Interviewer: The target is the phosphocarrier protein HPr from an Actinomycetota bacterium: MTYTASVTVTDQLGLHARPAAQIAKLVKSAIEANPALVVTFKHTSGKQAQAKSALMLMALGAKSGESVEIQIEGTSDEAAAALVADIQGFLIE

The starting binder is a nanobody: QVQLVESGGGSVQAGGSLRLSCAASGYTSSILQMAWFRQAPGKGDERVAVILLRAGLTNYADSVKGRFTISQDNAKNTVYLQMNSLKPEDTALYYCASRDLRSVSLDWDNWGQGTQVTVSS

The predicted pose of the binder on its target:
């Protein structure tokens, strides 16, 4: 039960502090409603981040123009798709 | 700023039903999550239901599971609390809260003033 999607970082500063904080708050809020939820970012470098951690997200080093893979476990495909849509919105500047 | 206005409270006999509404206005696009809380006389606040907007993820306090349902109407920026099989111990001031993007804290950012629910035996 793993939902997988690819999103593109179009913010010119990459996955920096502001979008990282927005993503982490969304994910922490979702986990509060559904404790089984796990959201993981995977970068083509092989690095991974738990999306509830803004610090881990920034440590991915994702640059403007790069795509990252998002894996979501513990929820329905419909809810996962809605979360990815919100995350994509945070990555556009 | 976000304003939250509750409605739908009232008096009902045990076993009855009520539907509460929480209408959000103002800067509503920033809202991530909404919740219903209740406060009975002499008791602390209890979060009875929470919903993550858009994704629709919900959670309930054990005391209301199976009896209360939180739902959303995205077009109206409104969440509802359907309360079935009401008991006298459900008597409380019910109020809603929202959590939004404008702060990094997981604290609840906005609070309504509440609507009274009274359940008589």
């Amino acid at each position: 039960m793993t939902y997988t999607a690819s999103v593109t970082v179009t913010d010119q500063l990459g996955l920096h502090a502001r979008p990282a904080a927005q993503i982490a708050k969304l994910v922490k809020s979702a986990i509060e409603a559904n404790p089984a939820l796990v959201v993981t970012f995977k970068h083509t470098s092989g690095k991974q981040a738990q999306a509830k951690s803004a610090l881990m997200l920034m440590a991915l080093g994702a640059k403007s123009g790069e795509s990252v893979e998002i894996q979501i476990e513990g929820t329905s495909d419909e809810a996962a798709a809605a979360l990815v849509a919100d995350i994509q919105g945070f990555l556009i500047e | 700023q976000v304003q939250l206005v509750e409605s739908g409270g009232g008096s009902v006999q045990a076993g009855g039903s009520l539907r509460l509404s929480c209408a959000a206005s103002g800067y509503t696009s920033s809202i991530l999550q909404m919740a219903w809380f209740r406060q009975a006389p002499g008791k602390g606040d209890e979060r009875v239901a929470v919903i993550l907007l858009r994704a629709g993820l919900t959670n309930y306090a054990d005391s209301v599971k199976g009896r209360f349902t939180i739902s959303q109407d995205n077009a109206k920026n409104t969440v509802y609390l359907q309360m079935n099989s009401l008991k006298p111990e459900d008597t409380a001031l019910y109020y809603c809260a929202s959590r939004d993007l404008r702060s990094v804290s997981l604290d609840w950012d906005n609070w309504g003033q509440g609507t009274q629910v009274t359940v008589s035996s």

Where do they meet?

Designer: On a mostly helical face of HPr. The nanobody's CDR3 loop surrounds target K25, CDR1 lies against target K25, L26 and S29, and CDR2 reaches from target A30 and A33 across to A79, L83 and D86. Residues are numbered sequentially along each chain, without an antibody numbering scheme. All the complexes are computed models, so every binding outcome is a prediction rather than a measurement.

Interviewer: What does R54V do in the binder's CDR2?

Designer: R54 rests against target D86 and forms a salt bridge with it. Valine is predicted to be very harmful. No reliable binding pose emerges, plausibly because a short, uncharged side chain cannot replace that charge pair.

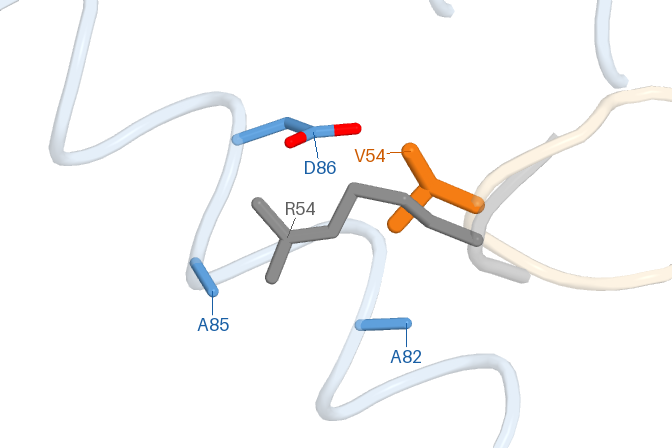
R54V near target A82, A85 and D86, with the old side chain gray, the new one orange and target residues blue. In every panel, a dashed line is a polar contact in that particular model; some don't hold up in repeat predictions, and the text doesn't count them.

Interviewer: And S103P, in CDR3?

Designer: S103 hydrogen-bonds to target K25 through both backbone and side chain. Proline is predicted to be neutral, and serine stays. The backbone bond survives, while the side-chain bond goes, as do binder D109's salt bridge to target K25 and binder N59's hydrogen bond to target A33. The hydroxyl seems dispensable.

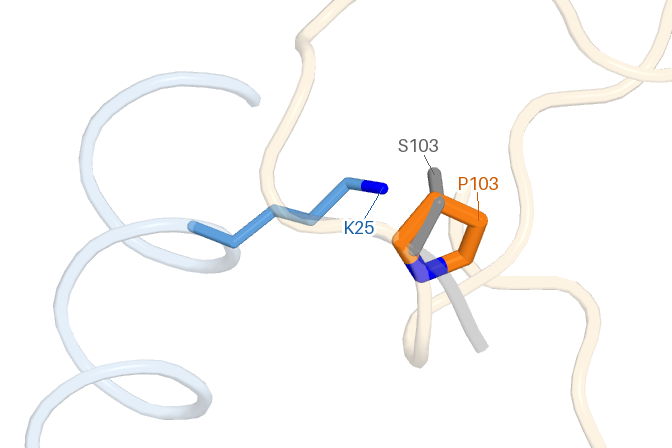
S103P beside target K25.

Interviewer: How about A55V in CDR2?

Designer: A55 nestles against target A79 and L83. The mutation is expected to reduce affinity. Valine also reaches target A82, but contacts elsewhere rearrange, and binder Q33 loses its hydrogen bond to target S29. The extra bulk may nudge the binder out of position.

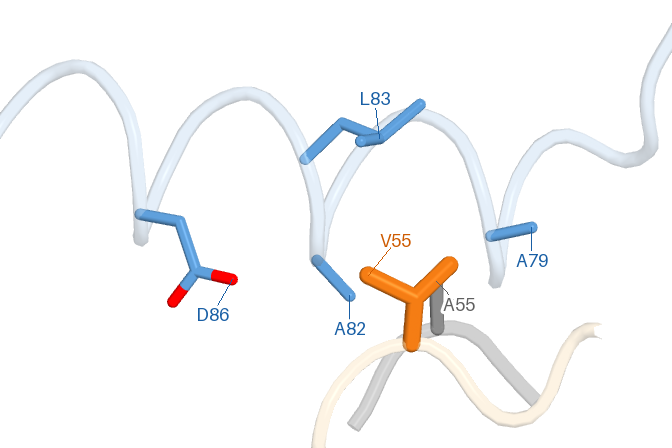
A55V with target A79, A82, L83 and D86.

Interviewer: What happens with L57R in the same loop?

Designer: L57 touches target A30. Arginine is predicted to be strongly deleterious, and the binder cannot be placed with confidence. A long, charged side chain probably suits this largely nonpolar patch poorly.

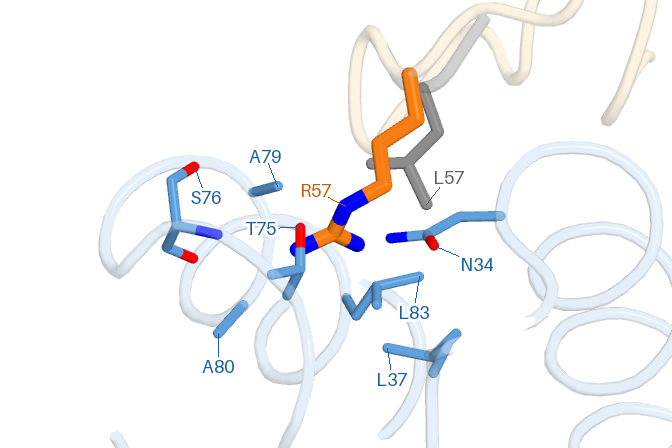
L57R overlaid on the earlier pose, near target N34, A79 and L83.

Interviewer: What about L32Y in CDR1?

Designer: Binder L32 lies against target K25 and L26. Tyrosine is predicted to be harmful. It keeps both contacts and adds a hydrogen bond to target S29, and CDR3 gains contacts too, although binder L52 leaves target L26. These changes don't readily explain the result.

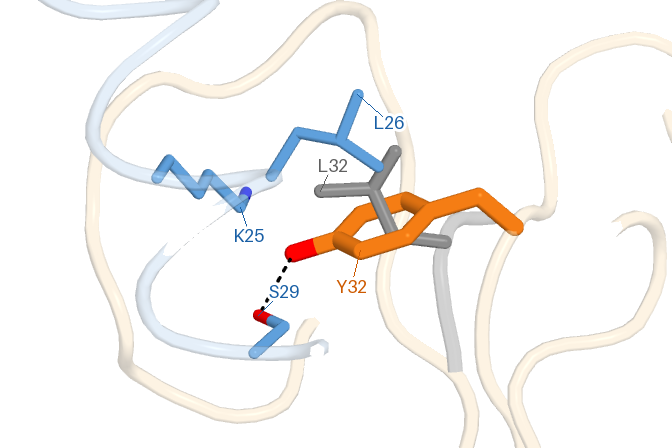
L32Y with target K25, L26 and S29.

Interviewer: Back at binder position 103, what does S103W do?

Designer: It replaces the serine that hydrogen-bonds to target K25, and is expected to reduce affinity. The backbone bond remains, while the side-chain bond and binder D109's salt bridge disappear. Proline loses those without penalty, so tryptophan's bulk is a likelier cause.

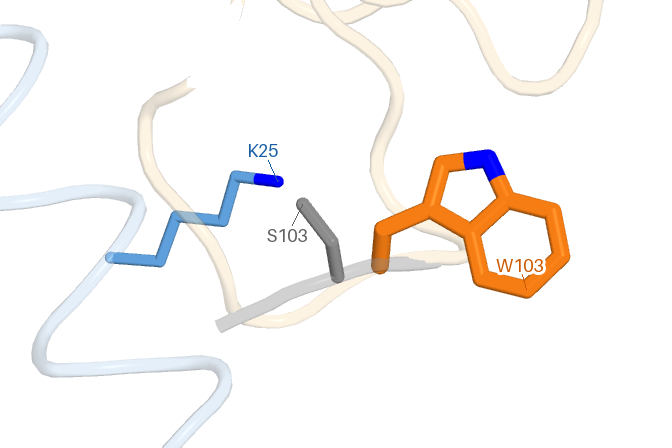
S103W next to target K25.

Interviewer: And S103Q?

Designer: Exchanging that same partner of target K25 for glutamine is predicted to be very harmful, with no dependable pose. Taken together, the substitutions suggest that this position needs a compact residue more than a polar one.

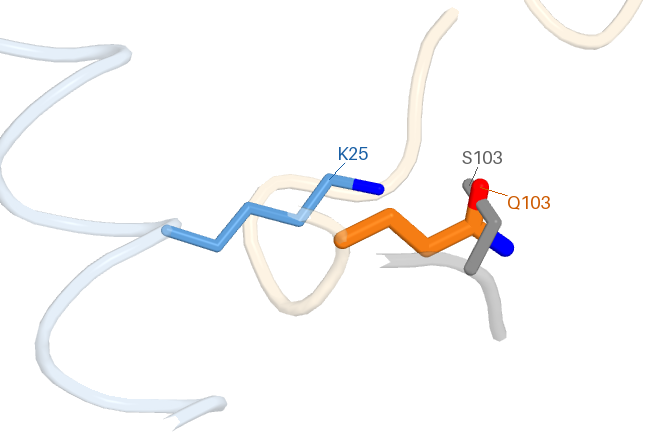
S103Q superimposed on the earlier pose beside target K25.

Interviewer: What does D109E do in CDR3?

Designer: D109 forms a salt bridge with target K25. Glutamate is expected to enhance affinity greatly, and this replaces the starting nanobody as the best design so far. The bridge persists, binder R102 gains a backbone hydrogen bond to target Q22, and binder V104 meets target A21, while CDR2 loses some contacts and shifts others. The extra methylene may let CDR3 settle better while keeping the charges paired.

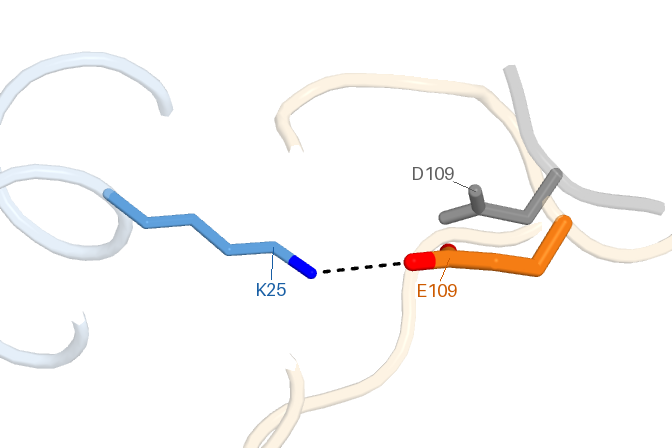
D109E with target K25.

Interviewer: With E109 in place, how does N59L fare?

Designer: In this design, CDR2's N59 touches target A33 and hydrogen-bonds to the backbone of target E32. Leucine is predicted to be strongly deleterious, leaving the pose uncertain. It is similar in size but cannot make that bond, which is the likely problem.

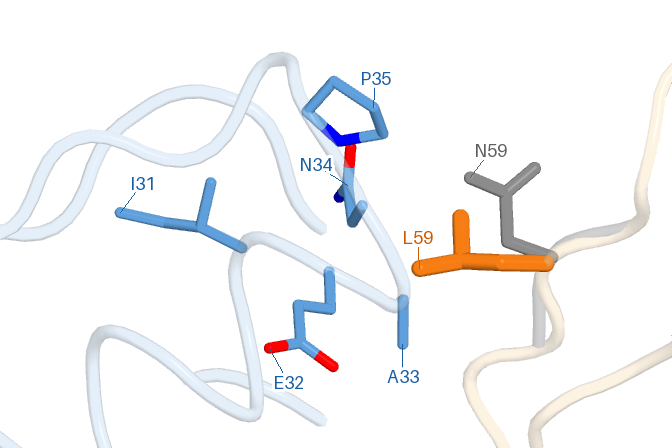
N59L overlaid on the earlier pose, near target E32, A33 and N34.

Interviewer: And R102M in CDR3?

Designer: R102 makes backbone hydrogen bonds to target R18 and Q22, leans on target F90 and pairs with target E93. Methionine is expected to reduce affinity sharply. It holds no lasting contact with HPr, which suggests that arginine's side chain helps position this stretch of backbone.

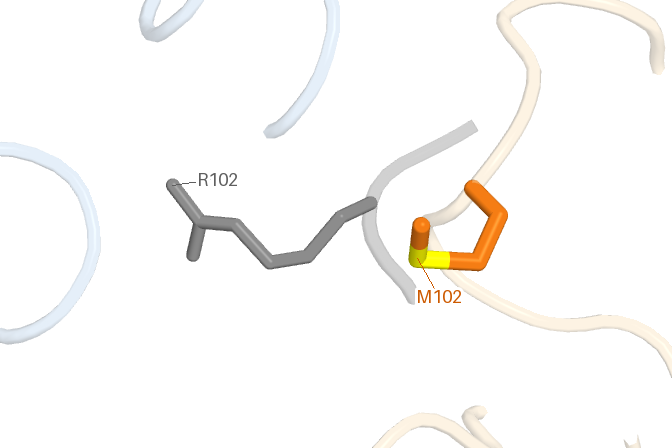
R102M, with the old binder laid onto the new pose.

Interviewer: What about Q33M in CDR1?

Designer: Binder Q33 touches target S29 and hydrogen-bonds to its backbone. Methionine is predicted to be helpful, and joins E109 in the best design so far. It gives up the bond but stays against S29, while binder R99 gains a hydrogen bond to that serine and contact with target K25. A flexible, nonpolar neighbor may let R99 sit better.

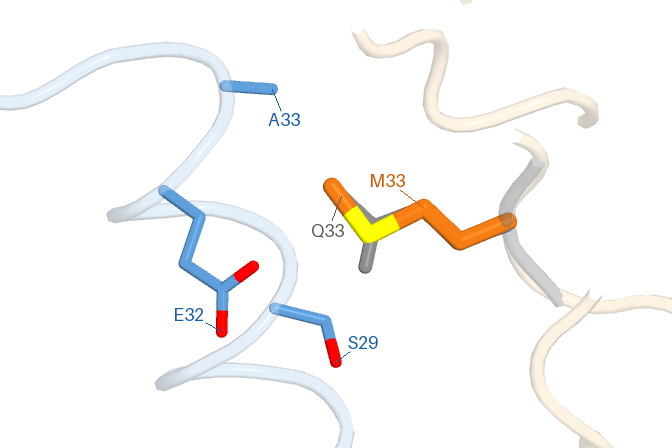
Q33M with target S29, E32 and A33.

Interviewer: On that design, what does A55R do?

Designer: A55 still sits against target A79 and L83. Arginine is predicted to be deleterious. It trades those contacts for target A82 and a salt bridge with target D86, while binder R54 loses its own bridge to D86. The arginines apparently compete for one partner.

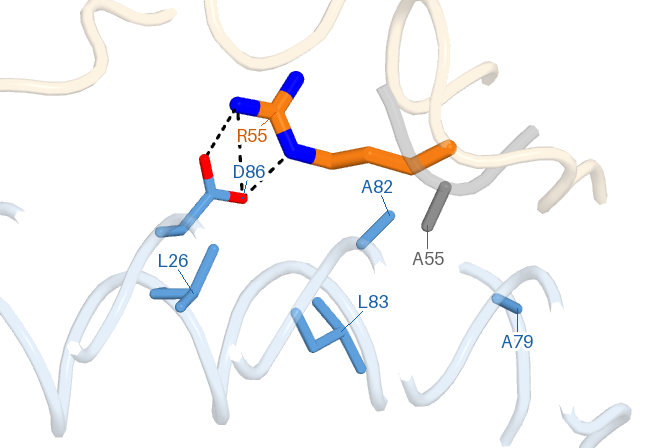
A55R among target A79, A82, L83 and D86.

Interviewer: How does M33R fare?

Designer: Binder M33 rests on target S29. This mutation is predicted to be very harmful, and no convincing complex forms. Unlike glutamine or methionine, arginine brings a positive charge, which might repel binder R47 and R99 around target E32.

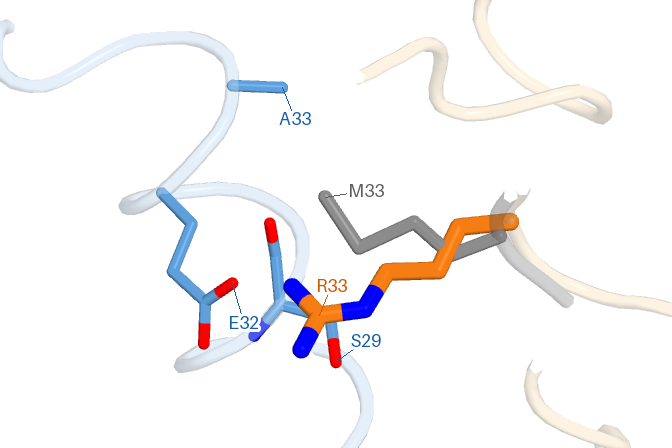
M33R superimposed on the earlier pose, with target S29, E32 and A33.

Interviewer: And D100S in CDR3?

Designer: D100 makes a backbone hydrogen bond to target K25. Serine is predicted to be harmless but no improvement, so aspartate stays. The bond is preserved, presumably because it doesn't depend on this side chain.

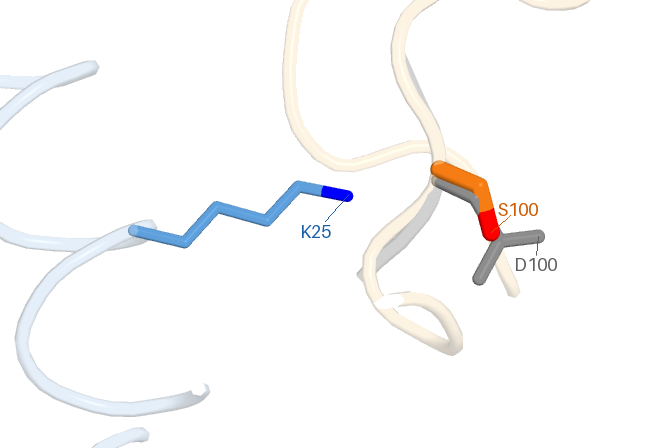
D100S beside target K25.

Interviewer: What happens with L52P in CDR2?

Designer: L52 covers target S29 and A30. A large reduction in affinity is expected, and the model finds no trustworthy pose. Proline removes leucine's reach and constrains the backbone, either of which could disrupt the loop's fit.

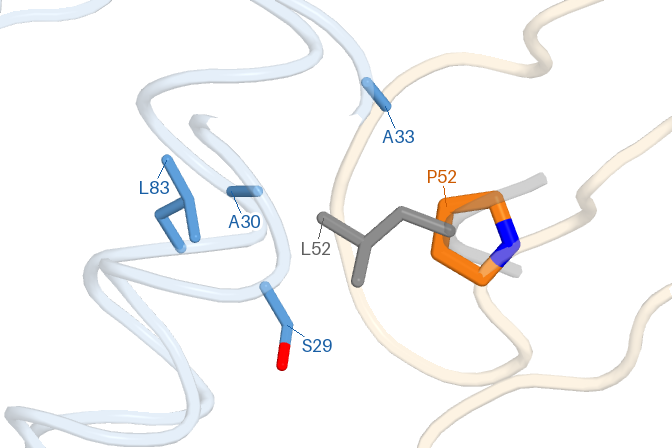
L52P overlaid on the earlier pose, near target S29, A30, A33 and L83.

Interviewer: What about S30D in CDR1?

Designer: Binder S30 has no persistent contact with HPr. Aspartate is predicted to be beneficial, and is kept alongside M33 and E109. It makes no stable contact either, but binder L32 now reaches target S29. An indirect effect on loop shape or electrostatics is possible, though the contacts don't settle it.

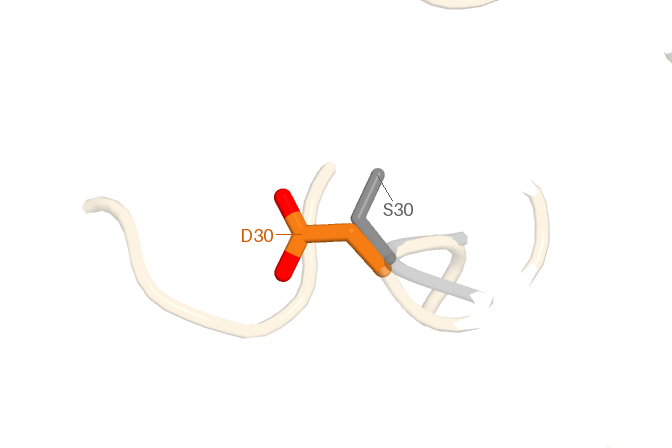
S30D, with no target residue close enough to draw.

Interviewer: And L52F on that design?

Designer: L52 still lies over target S29 and A30. Phenylalanine is predicted to be harmful. It keeps both and adds target L26 and L83, but binder A55 loses target L83 and binder L57 loses target A79. Despite gains elsewhere, the ring seems to displace its neighbors.

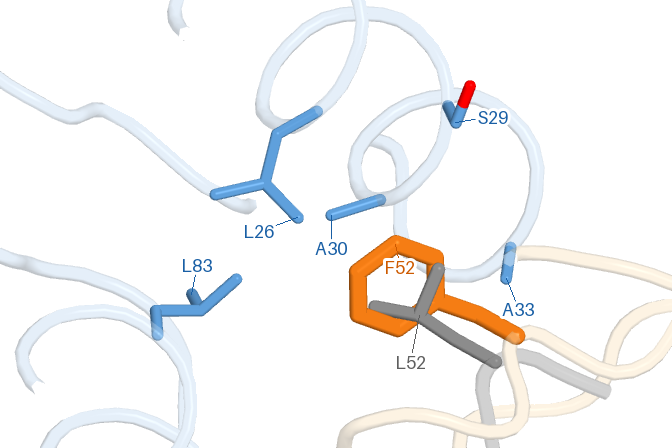
L52F with target L26, S29, A30 and L83.

Interviewer: Which design comes out best overall?

Designer: S30D/Q33M/D109E, which is expected to enhance affinity greatly over the starting nanobody: QVQLVESGGGSVQAGGSLRLSCAASGYTSDILMMAWFRQAPGKGDERVAVILLRAGLTNYADSVKGRFTISQDNAKNTVYLQMNSLKPEDTALYYCASRDLRSVSLDWENWGQGTQVTVSS

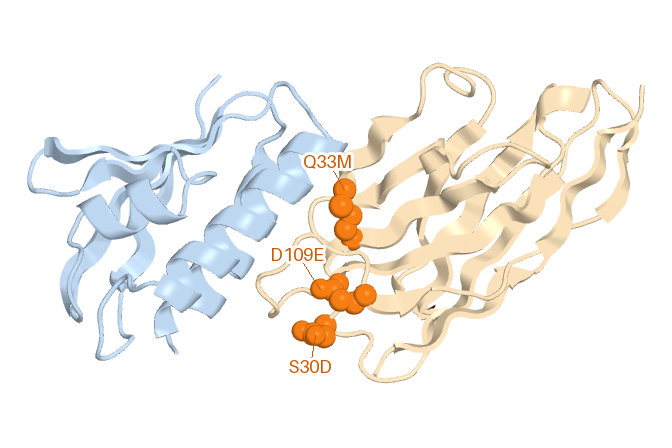
The final complex, with HPr pale blue, the binder pale orange and the S30D/Q33M/D109E side chains as orange spheres.

Interviewer: So what does this target want from a binder?

Designer: The predictions favor a CDR3 that surrounds target K25 with backbone hydrogen bonds and a salt bridge, made better by glutamate than aspartate at binder position 109. They also favor keeping binder R54 opposite target D86, arginine at binder position 102, and binder N59's amide against the target backbone. Binder R47 and R99 pair with target E32, though no mutation tests them.

Between these polar anchors, the models prefer modestly sized nonpolar side chains on the binder: leucine at 32, 52 and 57, methionine at 33 and alanine at 55. Aspartate is favored at binder position 30, just outside the contact surface, while 100 tolerates serine and 103 accepts serine or proline.

They argue against arginine at binder positions 33, 55 and 57, aromatic rings at 32 and 52, proline at 52, and larger residues at 55 or 103. On this helical face, a bigger side chain can touch more of the target and still lower the predicted affinity.